The target was a polyprenyl synthetase family protein from an Anaerolineae bacterium.

Target sequence: MTSLKDYFAQLIPQVEAEMRDVVNAPVWQNVQQPKWFNVMLNYHLGFADAAGIPAGHPAQINAGKRIRPLLVLLACEACGGDPRTALPAAAAVELLHNFSLIHDDIEDGDELRRGRLTLWKQWNIAQAINAGDAMFAQAHLALQRLADCGTPAERVVRALRVFDAMCVHLTIGNIGFELRDPR

Starting binder sequence: FEELFKEFLEELKDEKENHKFSPRDFYSEFSFLLDILRLVAELFKDDDSNGEEVRNLRDSLSRIFT

Structure prediction before any mutation:
């Protein structure tokens, strides 16, 4: 690949497909998530509107950036890996990010995000909390799909430890920002 | 590869300069990006073979946020 634009165009749609596969997966082989719950999750990720009509491509805020999954892919390449083997990790990182946004919007009382009503405003606070909780778990399920793609189980276990430390760090970061300083 | 990462850093600089982040979001973004590098190193770094390249990426990110 010769440019970041080409890299994005080839790989980010695959990250988004991985995210959709995880978010829309049945709970158990014969147990589906309720349709209204799937709508909430896909709405937040930009994959559907509030009525559940698929958006094709998220036309708005996330379309041009996806910075976090891009870094996962690029760092995998820096380690000598094939970025396609990192797709589950890229999806996991982006799902974790979007989980945090659901809960941040509730905590901050934000009614709009990227020009759309936030989950808690579109539905209600209790259901937005449930959606965030589900997406947090789905981020972990996404990371574990690395084992299905050939990553040794021991590495996946160590990665899960780091991933959960990232979750804790997100919380601590909010507490410590009052003394913002380019350090 | 190095050209790709250089373009990535320019996109990140553009986001910082465009003030898309609140001060709180700025620190959270930086910490999260560093934690991503820790995650990828755990998954894909072979012992001793790729440590310098991951450190170089970390240093480059740190310079953007300092």
């Amino acid at each position: 690949m010769t440019s970041l634009k080409d890299y994005f165009a080839q790989l980010i749609p695959q990250v988004e497909a991985e995210m959709r596969d995880v978010v829309n997966a049945p709970v158990w082989q014969n147990v589906q998530q309720p349709k209204w719950f799937n709508v909430m999750l896909n709405y937040h990720l930009g994959f559907a509107d509030a009525a559940g009509i698929p958006a094709g491509h998220p036309a708005q805020i996330n379309a041009g950036k996806r910075i976090r999954p891009l870094l996962v892919l690029l760092a995998c390449e820096a380690c000598g890996g094939d970025p396609r083997t990192a797709l589950p990790a890229a999806a996991a990182v982006e799902l974790l990010h979007n989980f945090s946004l659901i809960h941040d919007d509730i905590e901050d009382g934000d009614e709009l995000r990227r020009g759309r009503l936030t989950l808690w405003k579109q539905w209600n606070i209790a259901q937005a909390i449930n959606a965030g909780d589900a997406m947090f778990a789905q981020a972990h399920l996404a990371l574990q799909r690395l084992a299905d793609c050939g990553t040794p189980a021991e590495r996946v276990v160590r990665a899960l430890r780091v991933f959960d430390a990232m979750c804790v760090h997100l919380t601590i970061g909010n507490i410590g920002f009052e003394l913002r300083d380019p350090r | 590869f190095e050209e790709l990462f250089k373009e990535f850093l320019e996109e990140l600089k553009d986001e910082k300069e465009n003030h898309k982040f609140s001060p709180r979001d700025f620190y959270s973004e930086f910490s999260f990006l560093l934690d991503i590098l820790r995650l990828v190193a755990e998954l894909f770094k072979d012992d001793d073979s790729n440590g310098e390249e991951v450190r170089n990426l970390r240093d480059s990110l740190s310079r953007i946020f300092t």

All structures and binding changes described here were computed by a prediction model, not measured.

Per the model, F1V+K45W+L57Q probably impaired recognition of the target. The smaller V1 kept target E77 and A78 but lost L74, while Q57 shifted from target A75 to A78. W45 preserved a backbone hydrogen bond to target R155. Thinner hydrophobic cover may explain the decline, and the starting design remained the running best.

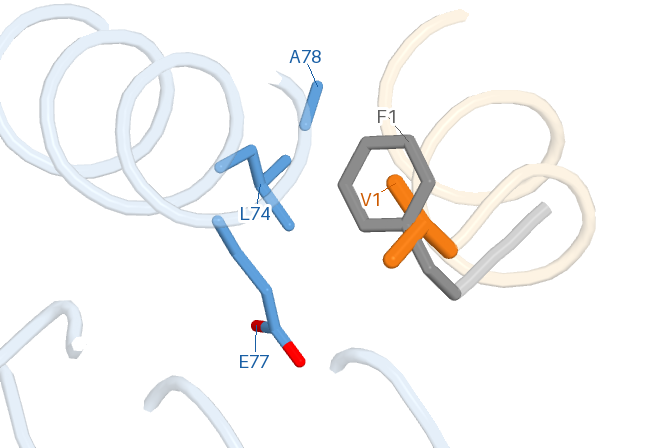
F1V is shown near target L74, E77 and A78, with the old side chain gray, the new one orange and target residues blue. Throughout, dashed lines are the polar contacts of just the one model drawn; a bond that most other predictions lack is treated as absent in the text.

As a variant of the running best, S31T+T66S was predicted to bind about equally well. Threonine's extra methyl group turned a glancing contact with target H169 into packing, while binder position 66 had no steady contact either way. Neither replacement was kept.

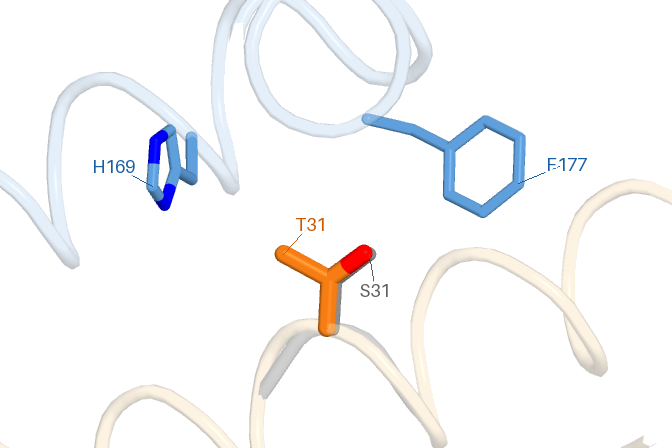
S31T is shown with target H169 and F177.

When P23A+V40I+V54R+L57Q was assessed, the mutant fell far below the running best in predicted binding. The model could not place it reliably, so its contacts were unknown. Binder V40 had rested against target V72, A75 and C76, and L57 against A75. Crowding or added polarity there could have hurt, but no single cause was isolated.

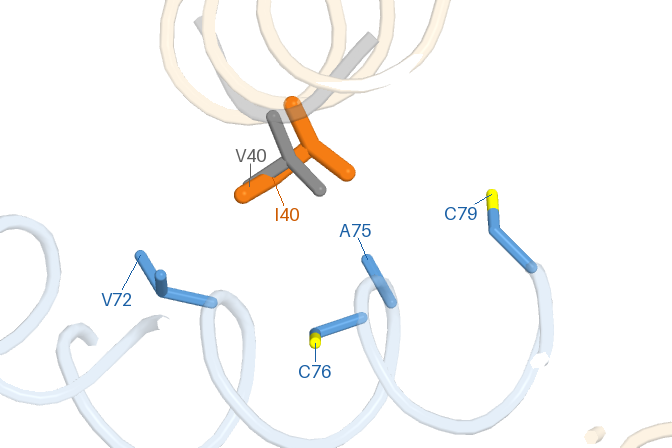
V40I is shown with target V72, A75, C76 and C79.

In the F44Y+K45E mutant, predicted recognition improved over the running best. Y44 retained the ring's packing on target C76, C79 and A86 and added a hydrogen bond to the backbone of T85. E45 touched target C79, which binder N50 released, and binder D47 formed salt bridges with target R155 and R158. Swapping a positive charge for a negative one plausibly suited these arginines. Both replacements were carried forward.

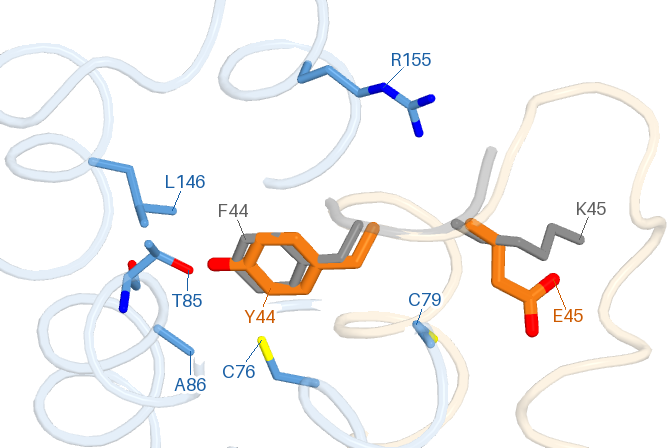
F44Y and K45E are shown with target C76, C79, T85, A86, L146 and R155.

Given E29L+D35L+V40I+E53R, the binder was expected to bind worse. L29 gave up a salt bridge with target R68, L35 lost a hydrogen bond to target H169, and I40 reached nothing new. R53 bonded to the backbone of target A78, but binder D47 lost both salt bridges. These polar losses together may have outweighed the gains, and the mutant was dropped.

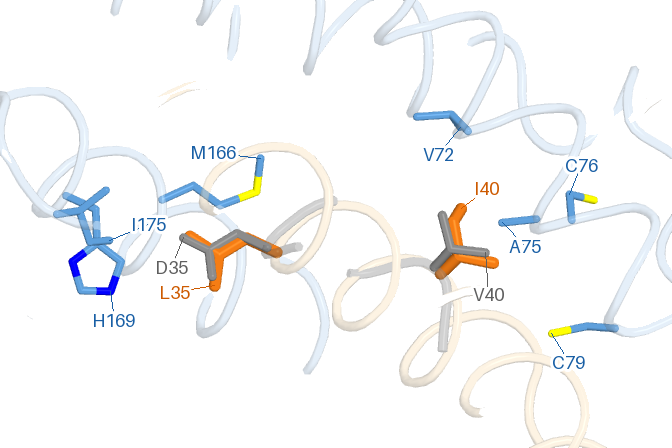
V40I and D35L are shown with target V72, A75, C76, C79, M166, H169 and I175.

According to the prediction, L4F+E7P+R24Q+E29H bound far worse than the running best. F4 left target S3, L4 and Y7 for L74, and P7 lost glutamate's hydrogen bond to the backbone of target L4. Proline lacks a backbone NH and may have disturbed the binder's first helix. H29 made a hydrogen bond to target R68 in place of the salt bridge, while position 24 remained peripheral. None was kept.

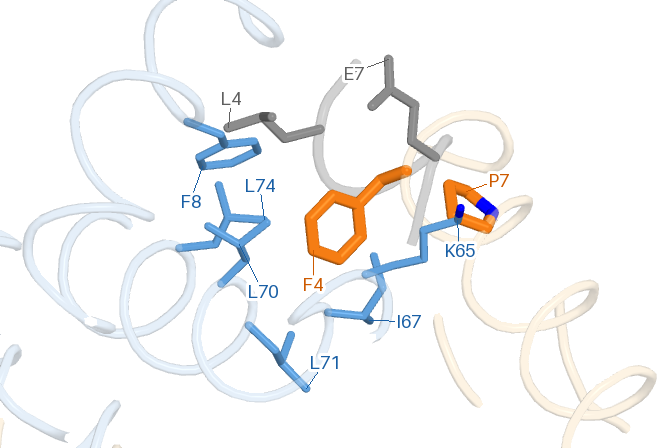
L4F and E7P are shown with target F8, K65, I67, L70, L71 and L74, the old binder laid onto the new pose.

Per the model, L4K+R24K+E29L+D35Y probably enhanced recognition, and it became the running best. K4 still packed on target S3 and Y7, adding a salt bridge with E77 and a hydrogen bond to the backbone of M1. Lysine's long chain and charged tip can serve both purposes. Y35 kept the hydrogen bond to target H169 and extended its packing to A165. K24 made no steady contact, and L29 again lost the salt bridge to target R68, which was evidently dispensable in this combination.

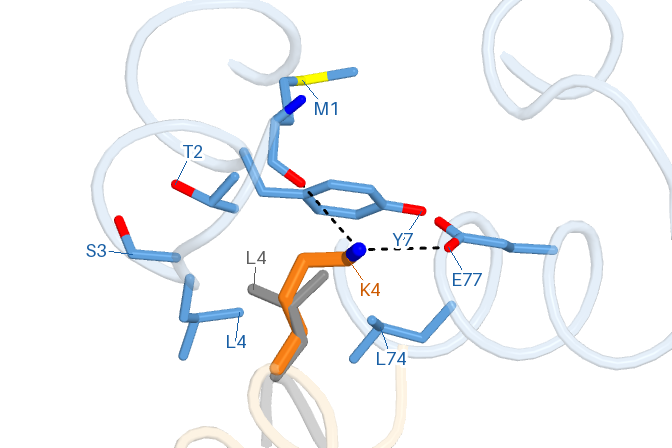
L4K is shown with target M1, T2, S3, L4, Y7, L74 and E77.

As a variant of the running best, F8Y+L37Y was a far weaker predicted binder and was discarded. Binder F8 had lain against target I67, L70, L71 and L74. Y8 bonded to the backbone of I67 but lost L74, while Y37 moved from target L71 to A75. This hydrophobic patch may have had little room for larger, hydroxyl-bearing side chains.

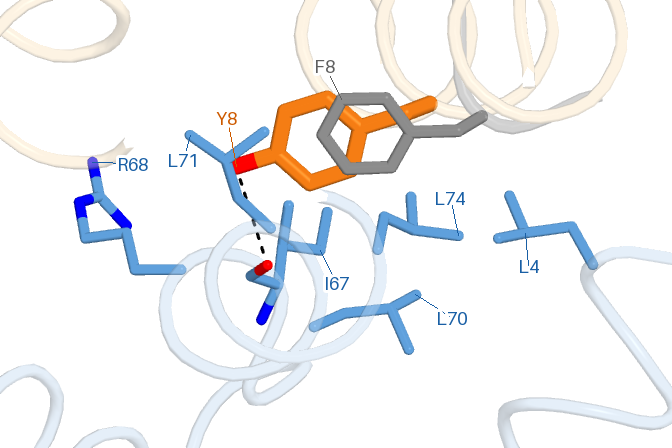
F8Y is shown with target L4, I67, R68, L70, L71 and L74.

On assessment, F1T+E7F+R38W+L43E greatly underperformed the running best in the model, with no dependable docking. Binder L43 had packed on target L146 and A159, where a charge would probably be costly. The other replacements removed the ring beside target L74, the glutamate bonded to target L4 and the arginine against target V162, so the cause stayed uncertain.

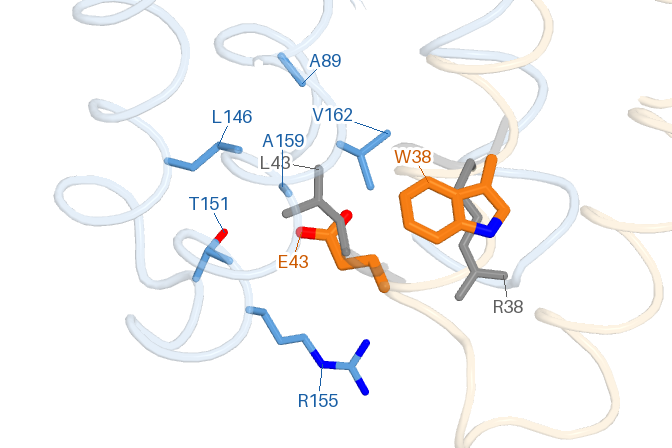
L43E and R38W are shown on the earlier design's pose, with target A89, L146, T151, R155, A159 and V162.

In the F1W+F32M+L39M+L57M mutant, computed recognition was better than in the running best, and all four replacements were kept. M39 added target L143 to its contacts with A159, V162 and F163. M32 traded target V93 and H97 for L170, and M57 traded target A78 for L74, which W1 no longer covered. Flexible methionines may have fitted these largely nonpolar surfaces better, although their separate contributions were unknown.

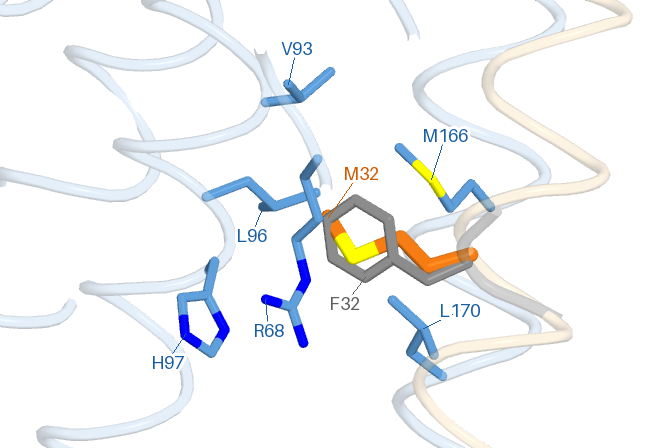
F32M is shown with target R68, V93, L96, H97, M166 and L170.

With L29W+Y35Q+L37Y+E42W, the binder was expected to bind far worse, and the mutant was set aside. No trustworthy complex emerged. The replacements removed the ring lying on target A165, M166 and H169 and the charge paired with target R158. They also enlarged the side chains facing target R68 and L71, possibly crowding the interface.

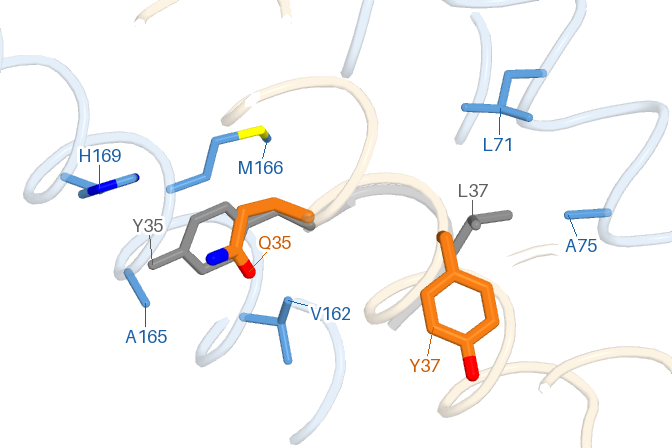
Y35Q and L37Y are shown with target L71, A75, V162, A165, M166 and H169.

According to the prediction, E45A+M57Q bound far worse than the running best and was not retained. Q57 only grazed target L74 and A75, where methionine had packed, suggesting that a polar amide suited this spot poorly. A45 kept the backbone hydrogen bond to target R155, but binder D47 lost its salt bridges with target R155 and R158. Either replacement could have been responsible.

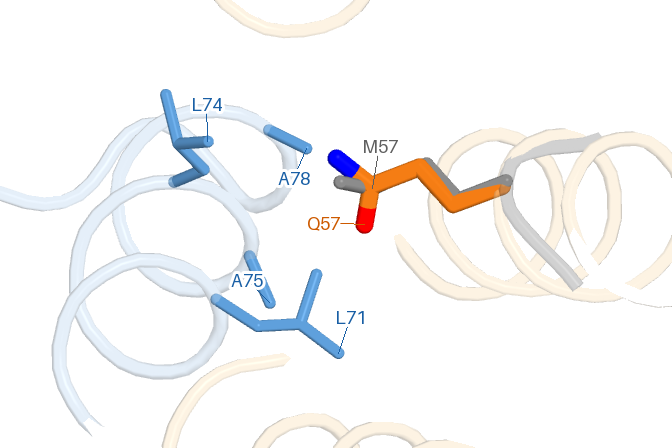
M57Q is shown with target L71, L74, A75 and A78.

Per the model, F21Y+L37K+E53Y probably impaired recognition severely, leaving the running best unchanged. Y21 still only brushed target I67, and Y53 still packed on target A78. The clearest loss was at K37, which largely left target L71. As with tyrosine earlier, leucine's compact nonpolar shape seemed hard to replace there.

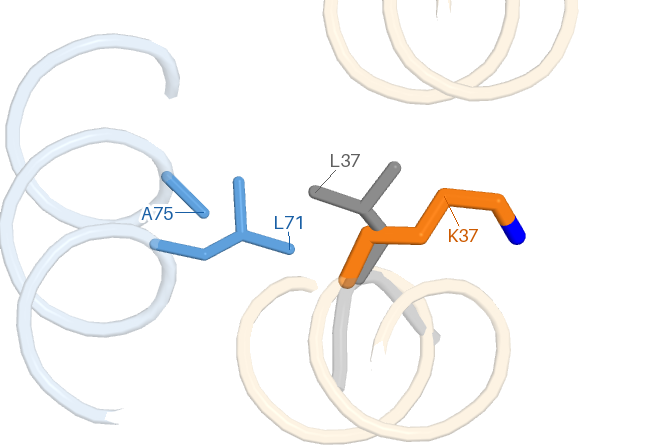
L37K is shown with target L71 and A75.

As a variant of the running best, K24F+Y35F was an about equally effective binder in the model and was not adopted. Binder position 24 stayed marginal. F35 lost the hydrogen bond to target H169 but kept its packing on A165, M166 and H169, suggesting that the ring mattered more than the hydroxyl.

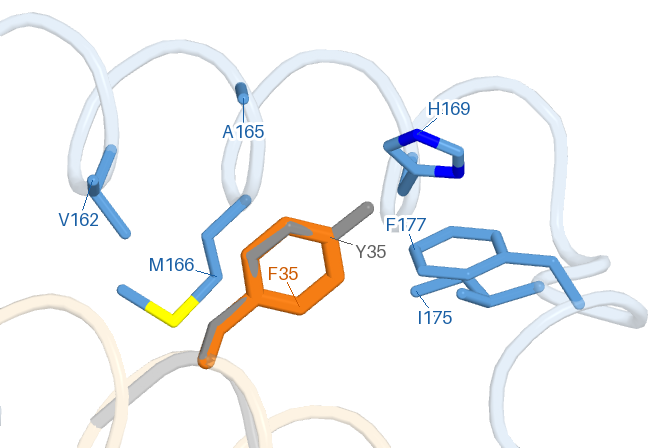
Y35F is shown with target V162, A165, M166, H169, I175 and F177.

When assessed, E11I+S31T+V54I outperformed the running best in predicted binding and replaced it. I54 packed on target A75 and C79, whereas valine had only skimmed C79. T31 packed on target H169 and L170, and I11, like the glutamate before it, hardly reached target L4. Small additions of nonpolar bulk may have filled gaps, though S31T had brought no clear benefit in its earlier pairing.

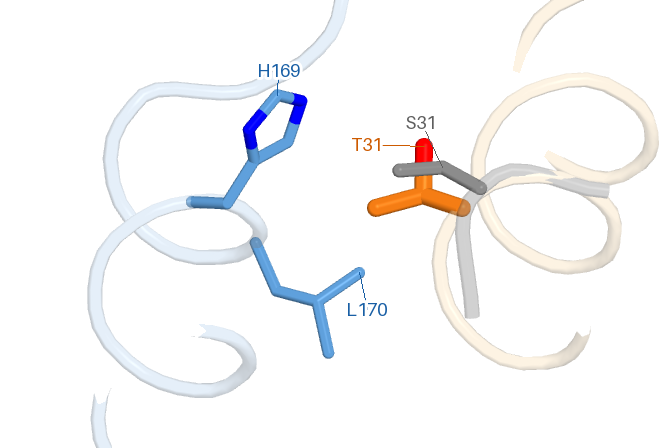
S31T is shown with target H169 and L170.

In the K4Q+E42F+L43Y+E53W mutant, predicted recognition was far poorer than in the running best. Q4 and F42 gave up salt bridges with target E77 and R158, respectively, and W53 loosened from target A78. Y43 gained a hydrogen bond to target T151 but left A159, while binder V40 lost target V72 and C76. The larger rings may have displaced the binder's second helix, and the mutant was dropped.

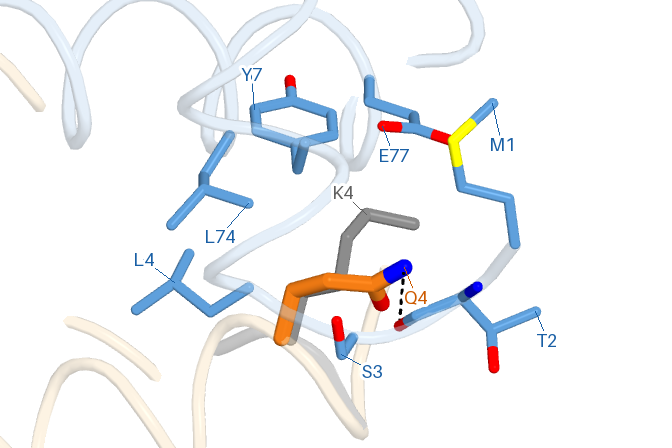
K4Q is shown with target M1, T2, S3, L4, Y7, L74 and E77.

The best design overall was therefore the one completed by E11I+S31T+V54I, predicted to bind far better than the start, with a confidently modelled interface.

Final binder sequence: WEEKFKEFLEILKDEKENHKFSPKDFYSLFTMLLYILRMVAELYEDDDSNGEEIRNMRDSLSRIFT

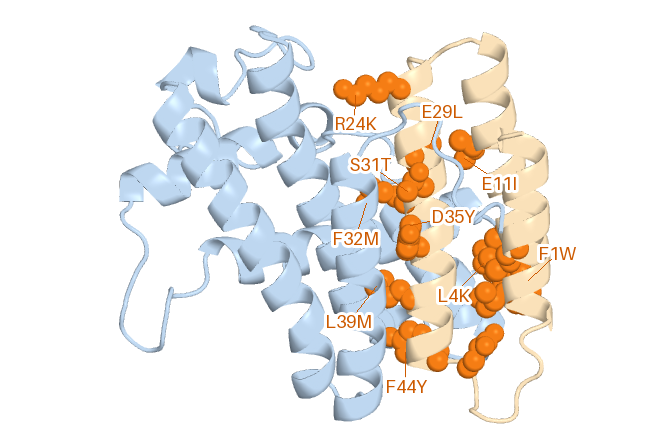
The final complex is shown with the target pale blue, the binder pale orange and side chains that differ from the start as orange spheres.

The predictions favored a hydrophobic core. Binder F8, L33, I36, L37 and V40 covered the target surface from I67 to C76, with I54 and M57 closing in around A75. Binder M32, M39 and L43 supplied nonpolar packing toward target M166, F163 and L146, respectively. Aromatic rings suited binder position 35, against target H169, and position 44, where tyrosine also bonded to the backbone of target T85.

Around this core, the model favored complementary charges: binder K4 for target E77, and acidic residues at binder positions 42, 45 and 47 near target R155 and R158. Changes to avoid were glutamine at binder position 57, tyrosine at 8, proline at 7, bulkier or charged residues at 37 and 43, and aromatics at 42. Because all were tested alongside other replacements, these remained inferences from groups of changes.